Biochemist: The target is methylmalonyl-CoA epimerase from Acetobacteraceae, or possibly one domain of it, and the binder is a 71-residue minibinder.

Target: MRVTRLHHVAIAVTDSAPLEALLGDAFALGTPHRESRAALDIAVFHAGDSAIEVLRPTGPGSSVPAFIAEKGEGLFHICLEVDDLDTAIADLAAKGLRLRAGSPMPGHAGTRVAFLDTATTGGVLFELLEQPRGA

Starting binder: SEVERELQEAVEQARRAGRGPVAVGLLDLRENPEEAGFTDDDVREFIAKYRRLVREGAPEAELLYLLDSFI

What does the site look like?

Structural biologist: It combines target strands, carrying L40, L55, F76 and F115, with stretches around R37, P60 to S63 and R100 to A109. Every structure and binding verdict here comes from computation rather than experiment. Each mutant is compared with the template, the best design so far.

Biochemist: Is complex formation favoured or disfavoured by L67→E with D68→L?

Structural biologist: Disfavoured, in the prediction. In helix 4, binder D68 hydrogen-bonds to target S63 and forms a salt bridge with R100. Leucine lies against target F76 and F115 but can make neither polar link, while binder position 67 only grazes the target either way. The lost links are the likelier cause, though the swaps come together.

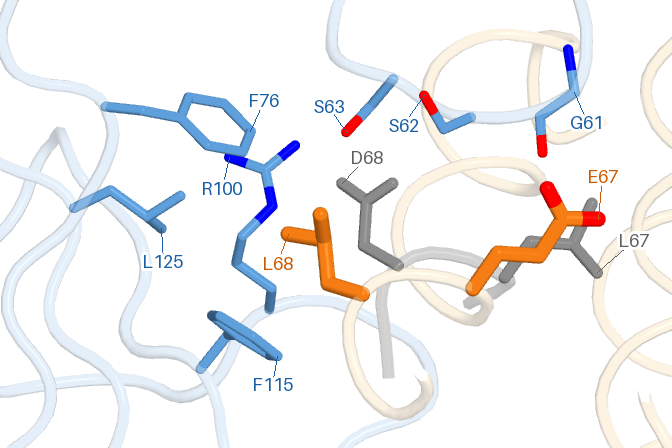
Binder swaps D68→L and L67→E near target S63, R100 and F115, with old side chains gray, new ones orange and target residues blue. The close-ups each come from a single predicted structure, whose polar contacts are dashed; only those that persist from model to model count as bonds in the text.

Biochemist: Does K49→R with I71→T reduce affinity?

Structural biologist: Yes, predicted affinity drops sharply. In helix 3, arginine keeps the lysine's hydrogen bond to the target's P104 backbone but loses the one to G102. At the binder's C-terminus, I71 nestles against target L40 and L55; the smaller, more polar threonine keeps only L40 and loses a backbone bond to R37. Either swap could contribute.

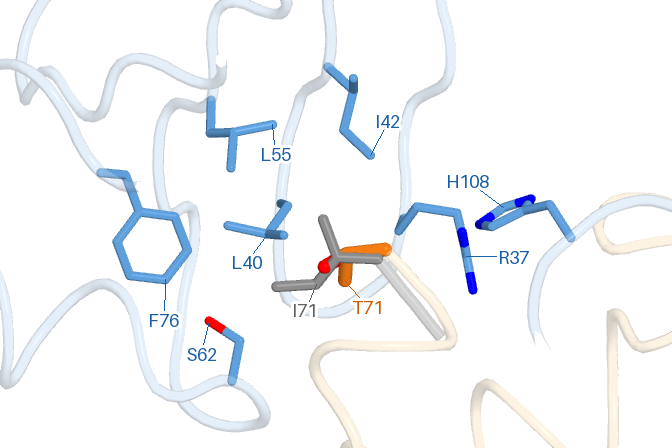
Binder I71→T with target R37, L40 and L55.

Biochemist: Is V24→M deleterious to binding?

Structural biologist: Yes, it is predicted to be deleterious. Valine in helix 2 rests on target P60, and methionine also reaches G61. But binder K49 and I71 lose hydrogen bonds elsewhere, so the longer chain may disturb how the binder sits.

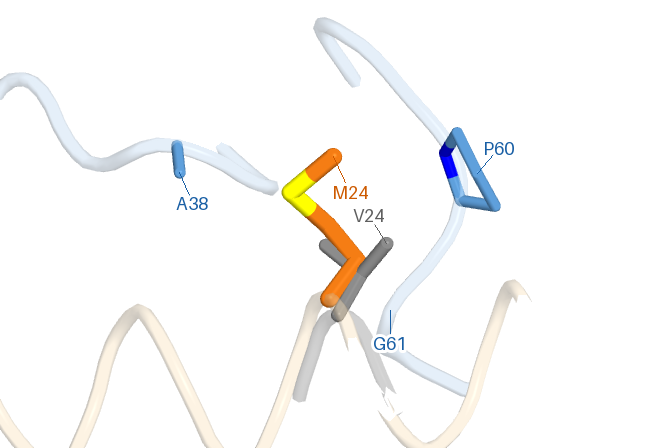
Binder V24→M with target A38, P60 and G61.

Biochemist: Would replacing the template with the D28→S, Y65→E mutant improve our hit?

Structural biologist: No, it's a lateral change in the model. In helix 2, serine still touches target A38 but gives up the aspartate's backbone bond there and its contact with R37. In helix 4, glutamate trades the tyrosine's contact with target S63 for a salt bridge to R100. Gains and losses may cancel, and the template stays.

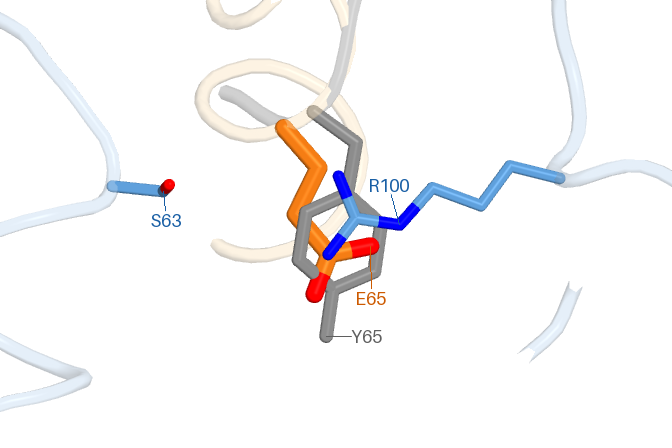
Binder Y65→E with target S63 and R100.

Biochemist: Will I71→S let the binder engage the target more strongly?

Structural biologist: No, less strongly, by prediction. Serine loses contact with target L40 and L55, and its backbone bonds to H108 in place of R37. As with threonine, that suggests this greasy patch needs a sizeable nonpolar partner.

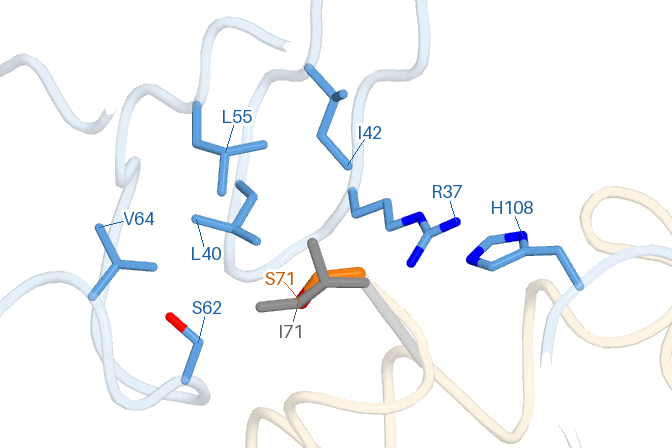
Binder I71→S with target R37, L40, L55 and H108.

Biochemist: In which direction does S69→W push binding?

Structural biologist: Predicted binding goes downward. The helix 4 serine sits against target M105. Tryptophan keeps that contact and adds a hydrogen bond to the P106 backbone, but binder I71 loses its bond to target R37. Accommodating the ring may displace the binder's tail.

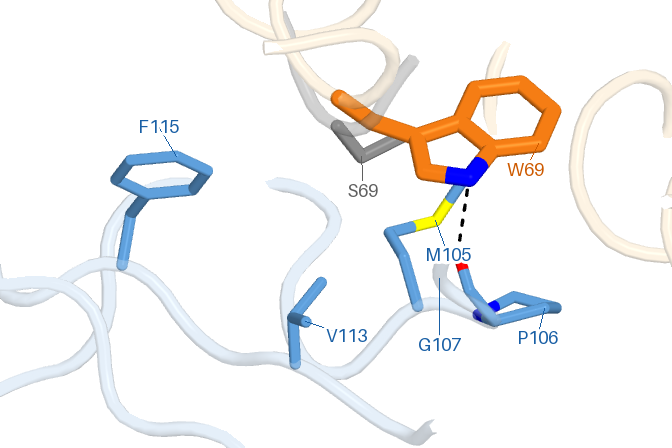
Binder S69→W with target M105, P106 and G107.

Biochemist: Does L67→F favour or disfavour the complex?

Structural biologist: The prediction favours it, and this mutant becomes the template. Leucine hardly reaches target G61, whereas phenylalanine settles against it. Glycine leaves its backbone exposed, which may suit a flat ring. The gain comes despite binder L64 losing target S62 and S63, and K49 losing its bond to G102.

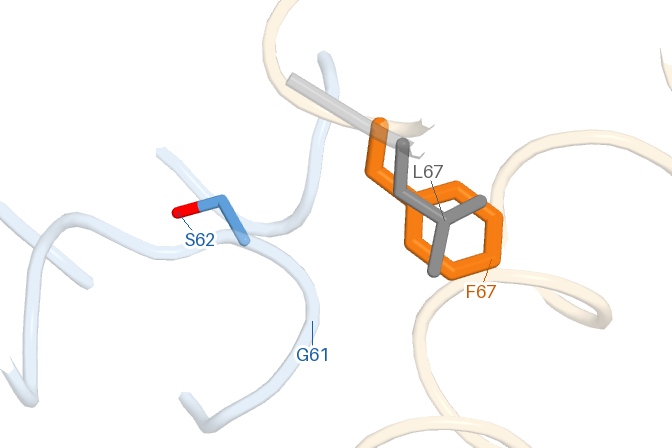
Binder L67→F with target G61 and S62.

Biochemist: On that template, does Y65→E alone reduce affinity?

Structural biologist: No, it leaves computed affinity about as it is. Glutamate gains the salt bridge with target R100 but loses the tyrosine's S63 contact and backbone bond to R100. It looks like an even trade, so tyrosine stays.

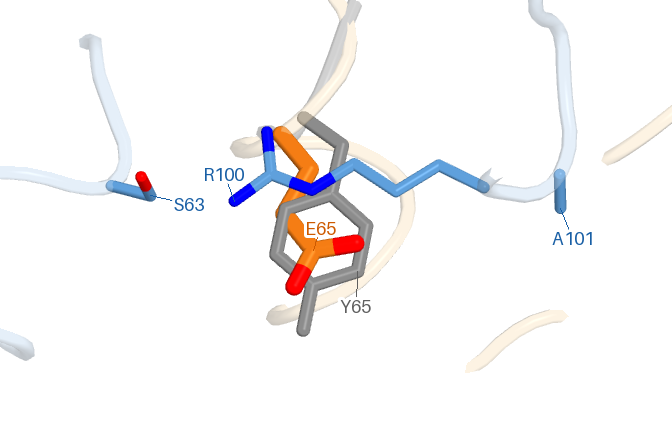
Binder Y65→E with target S63, R100 and A101.

Biochemist: Is L64→F with F70→Y deleterious?

Structural biologist: No, the pair is predicted to be neutral. In helix 4, F64 extends from target G61 to S62, and Y70 leans on target R37 and H108 but lacks the old backbone bond to R37. Binder V24 and A36 lose contacts, perhaps offsetting the additions. Neither swap is kept.

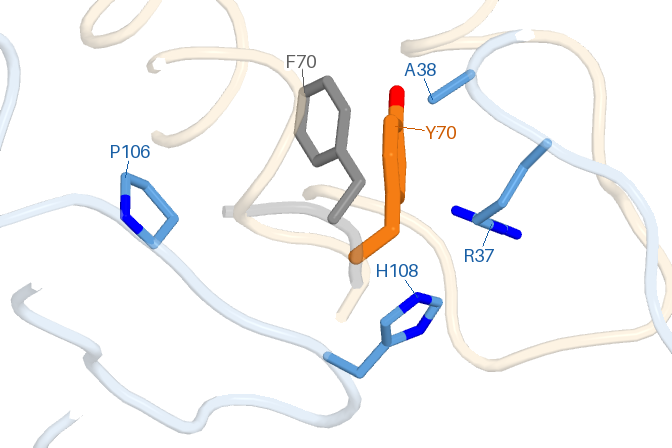
Binder F70→Y with target R37, A38 and H108.

Biochemist: Would the E45→D mutant make a better hit than the template?

Structural biologist: No, it's a predicted setback. Both acids touch target P106 from helix 3, so the contacts don't explain it. Aspartate is shorter and generally less comfortable in a helix, which might matter.

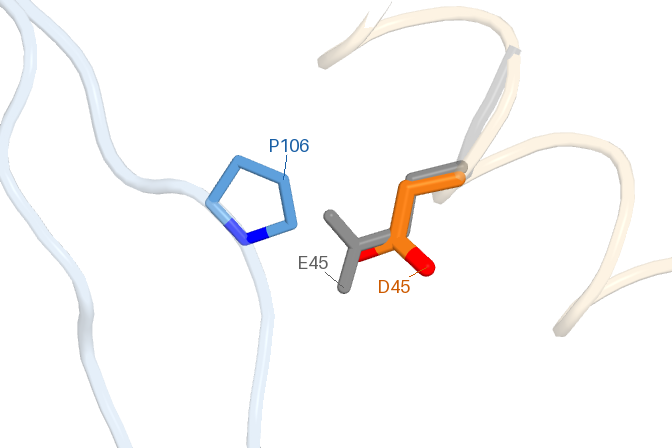
Binder E45→D with target P106.

Biochemist: Will A36→G give stronger engagement?

Structural biologist: No, about as strong in the model. This binder loop loses its backbone hydrogen bond with target A109, while binder F70 and I71 gain bonds to target H108 and H8. The loop's bond seems dispensable, but alanine stays.

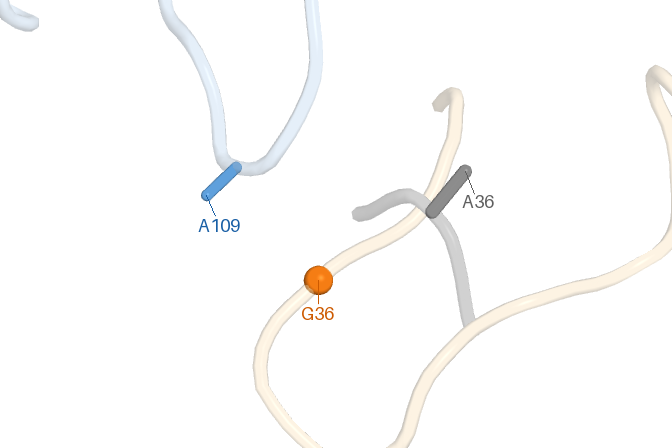
Binder A36→G near target A109, with the old binder laid onto the new pose.

Biochemist: Which way does F46→I with Y65→D push binding?

Structural biologist: Upward, as computed, and both swaps enter the template. In helix 3, position 46 shifts from target M105 to P106. D65 forms a salt bridge with target R100 while keeping the backbone bond that glutamate lost. Binder D28 also gains bonds to target R37 and A39, though F67 leaves G61. The aspartate's pairing is chemically attractive, but neither swap can take the credit alone.

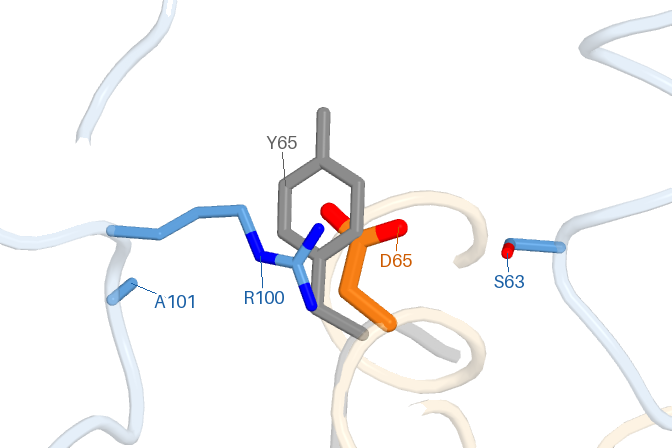
Binder Y65→D with target S63, R100 and A101.

Biochemist: Is complex formation favoured by S69→Y?

Structural biologist: It is disfavoured in the model. Tyrosine only skims target R37 and the M105 to H108 stretch, losing the serine's closer fit against M105. Binder D65 also loses its backbone bond to target R100. Like tryptophan, it seems too bulky here.

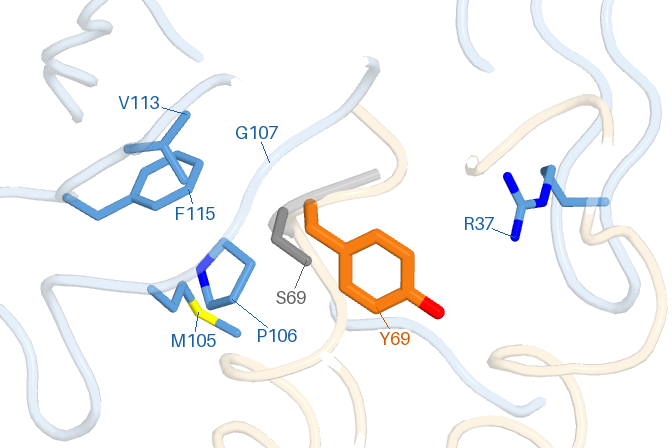
Binder S69→Y with target R37, M105, P106 and G107.

Biochemist: Does affinity fall when L53→F accompanies S69→Y?

Structural biologist: Yes, predicted affinity falls below the template's. In helix 3, phenylalanine makes real contact with target A101 and G102, which leucine only brushes. Y69 does rest on target M105 this time, but binder D65 again loses its backbone bond, and D68 leaves target F76. L53→F doesn't rescue the tyrosine, and its own effect is unresolved.

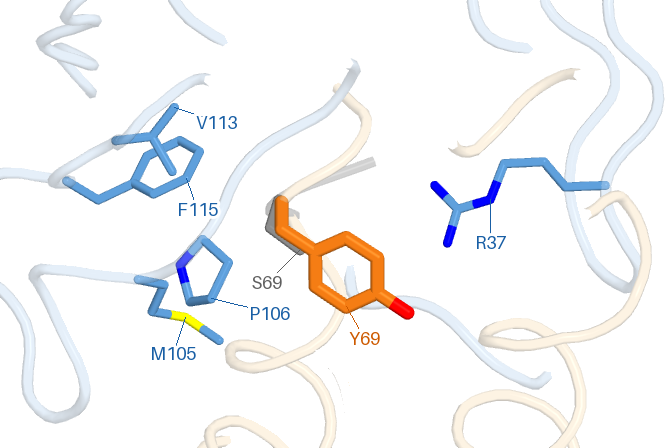
Binder S69→Y with target R37, M105 and P106.

Biochemist: Is F38→Y harmful to binding?

Structural biologist: No, it comes out neutral in the prediction. Either ring in this binder loop covers target P106 and G107, although tyrosine loses H108. The added hydroxyl finds no hydrogen-bond partner on the target, so F38 stays.

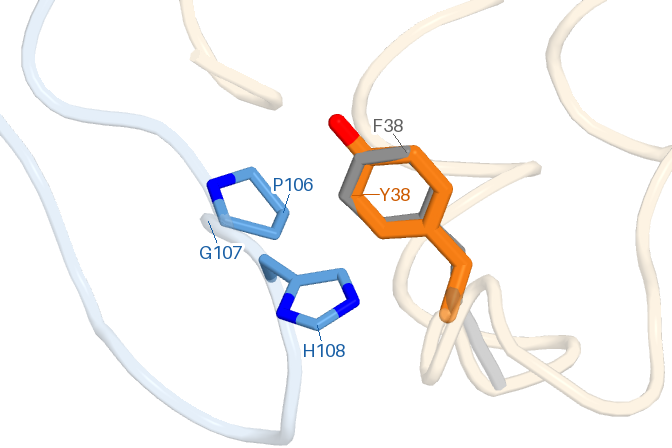
Binder F38→Y with target P106, G107 and H108.

Biochemist: Would adopting D68→W improve our hit?

Structural biologist: No, it's a large predicted setback. Tryptophan still hydrogen-bonds to target S63 and touches more of the pocket, including L125, but the salt bridge with R100 is gone. Binder D28 also loses bonds to target R37 and A39. Extra surface apparently cannot make up for replacing a compact acid.

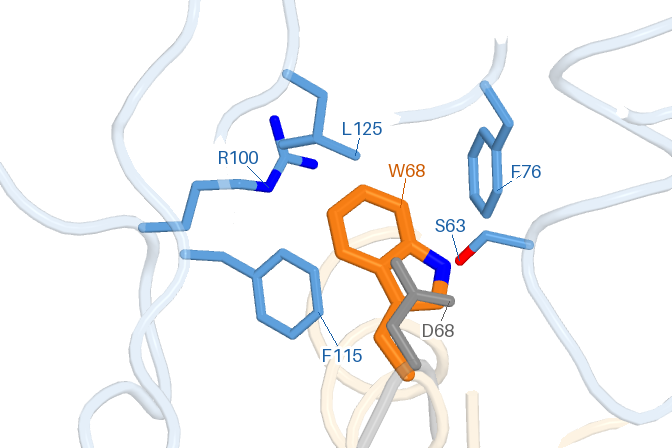
Binder D68→W with target S63, F76, R100, F115 and L125.

Biochemist: Will N32→H let the binder grip more strongly?

Structural biologist: No, the modelled grip is about the same. The loop asparagine scarcely meets target E35 and S36. Histidine bonds to the S36 backbone and touches R37, but binder D28 loses its bond to target A39, which may cancel the gain. The template is unchanged.

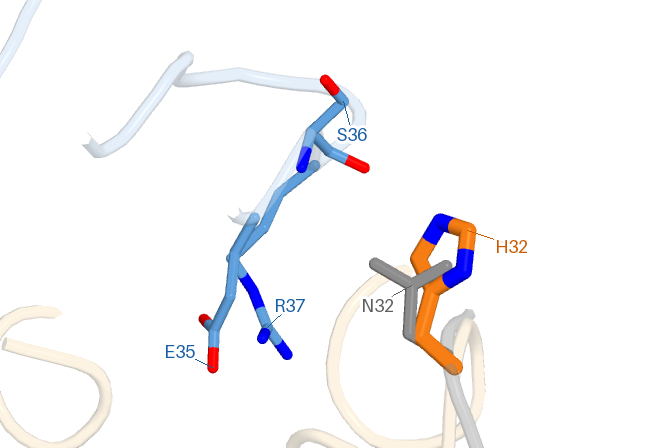
Binder N32→H with target E35, S36 and R37.

Biochemist: In which direction does D68→E move binding?

Structural biologist: Downward, the prediction says. Glutamate keeps the links to target S63 and R100 and the contacts with F76 and F115. Elsewhere, binder D28 loses bonds to target R37 and A39, and L64 leaves G61. The longer acid may shift the binder, which suggests that length matters as well as charge.

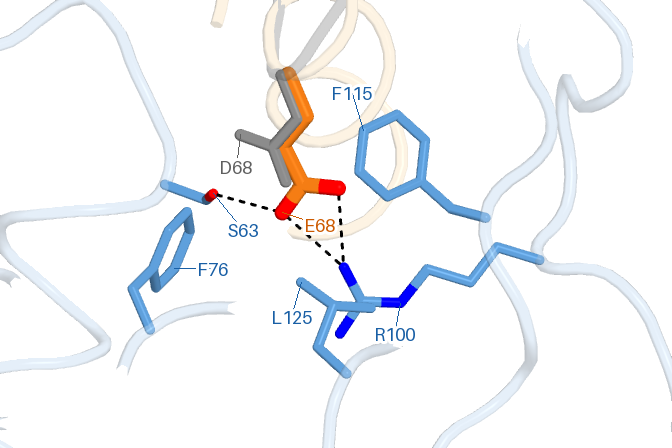
Binder D68→E with target S63, F76, R100 and F115.

Biochemist: Does D42→Q favour or disfavour complex formation?

Structural biologist: It is computed to disfavour it. Both residues touch target P106 from helix 3, so the local contacts offer no explanation. Binder D28 loses its bonds to target R37 and A39, hinting at a wider adjustment.

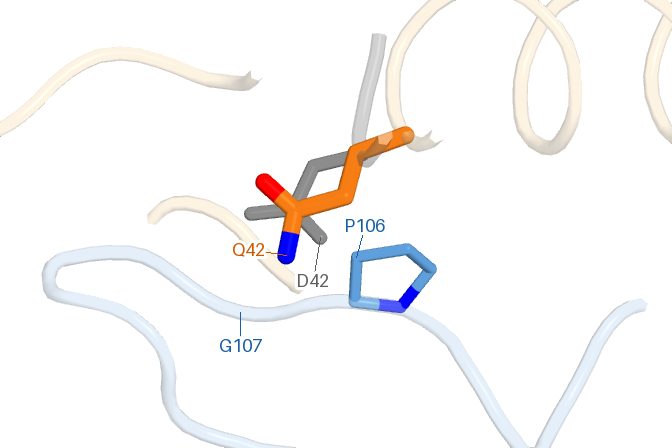
Binder D42→Q with target P106 and G107.

Biochemist: Which design is best overall?

Structural biologist: The template carrying F46→I, Y65→D and L67→F. It is predicted to bind better than the starting design, and its modelled interface is a confident one.

Final binder: SEVERELQEAVEQARRAGRGPVAVGLLDLRENPEEAGFTDDDVREIIAKYRRLVREGAPEAELLDLFDSFI

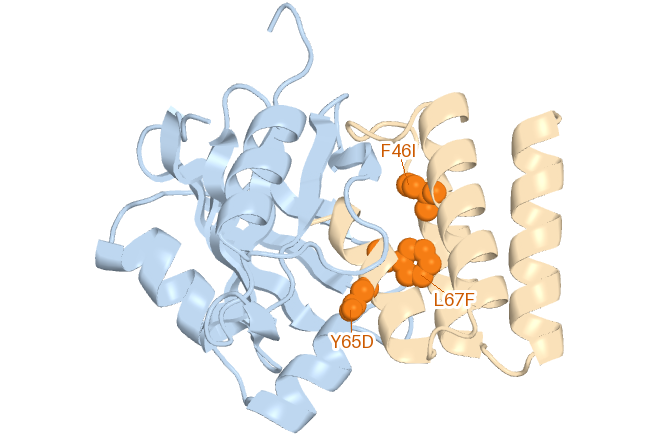
The final complex, with the target pale blue, the binder pale orange and side chains that differ from the start as orange spheres.

Biochemist: So what does this target want from a binder?

Structural biologist: The predictions favour an interface centred on helix 4 and the tail. Binder position 68 wants aspartate, linking target S63 and R100; leucine, tryptophan and even glutamate mutants all fare worse. Position 71 wants a sizeable nonpolar residue such as isoleucine against target L40, I42, L55 and F76. Position 69 is best kept small beside target M105. Phenylalanine is favoured at 67, although its contact with target G61 doesn't persist. Aspartate at 65, facing target R100, is favoured in company with isoleucine at 46.

Around that core, binder F38, D42, E45 and I46 surround target P106, while K49 bonds to the nearby backbone. On the other side, binder V24 rests on target P60, and D28 bonds to the backbone from R37 to A39. Binder loop positions 32, 36 and 38 tolerate the swaps tried.

The predictions argue against large aromatics at 68 or 69, small polar residues at 71, methionine at 24, glutamine at 42 and aspartate at 45. They also caution against adding contacts for their own sake, since on this target a bigger side chain often gains locally while hydrogen bonds disappear elsewhere.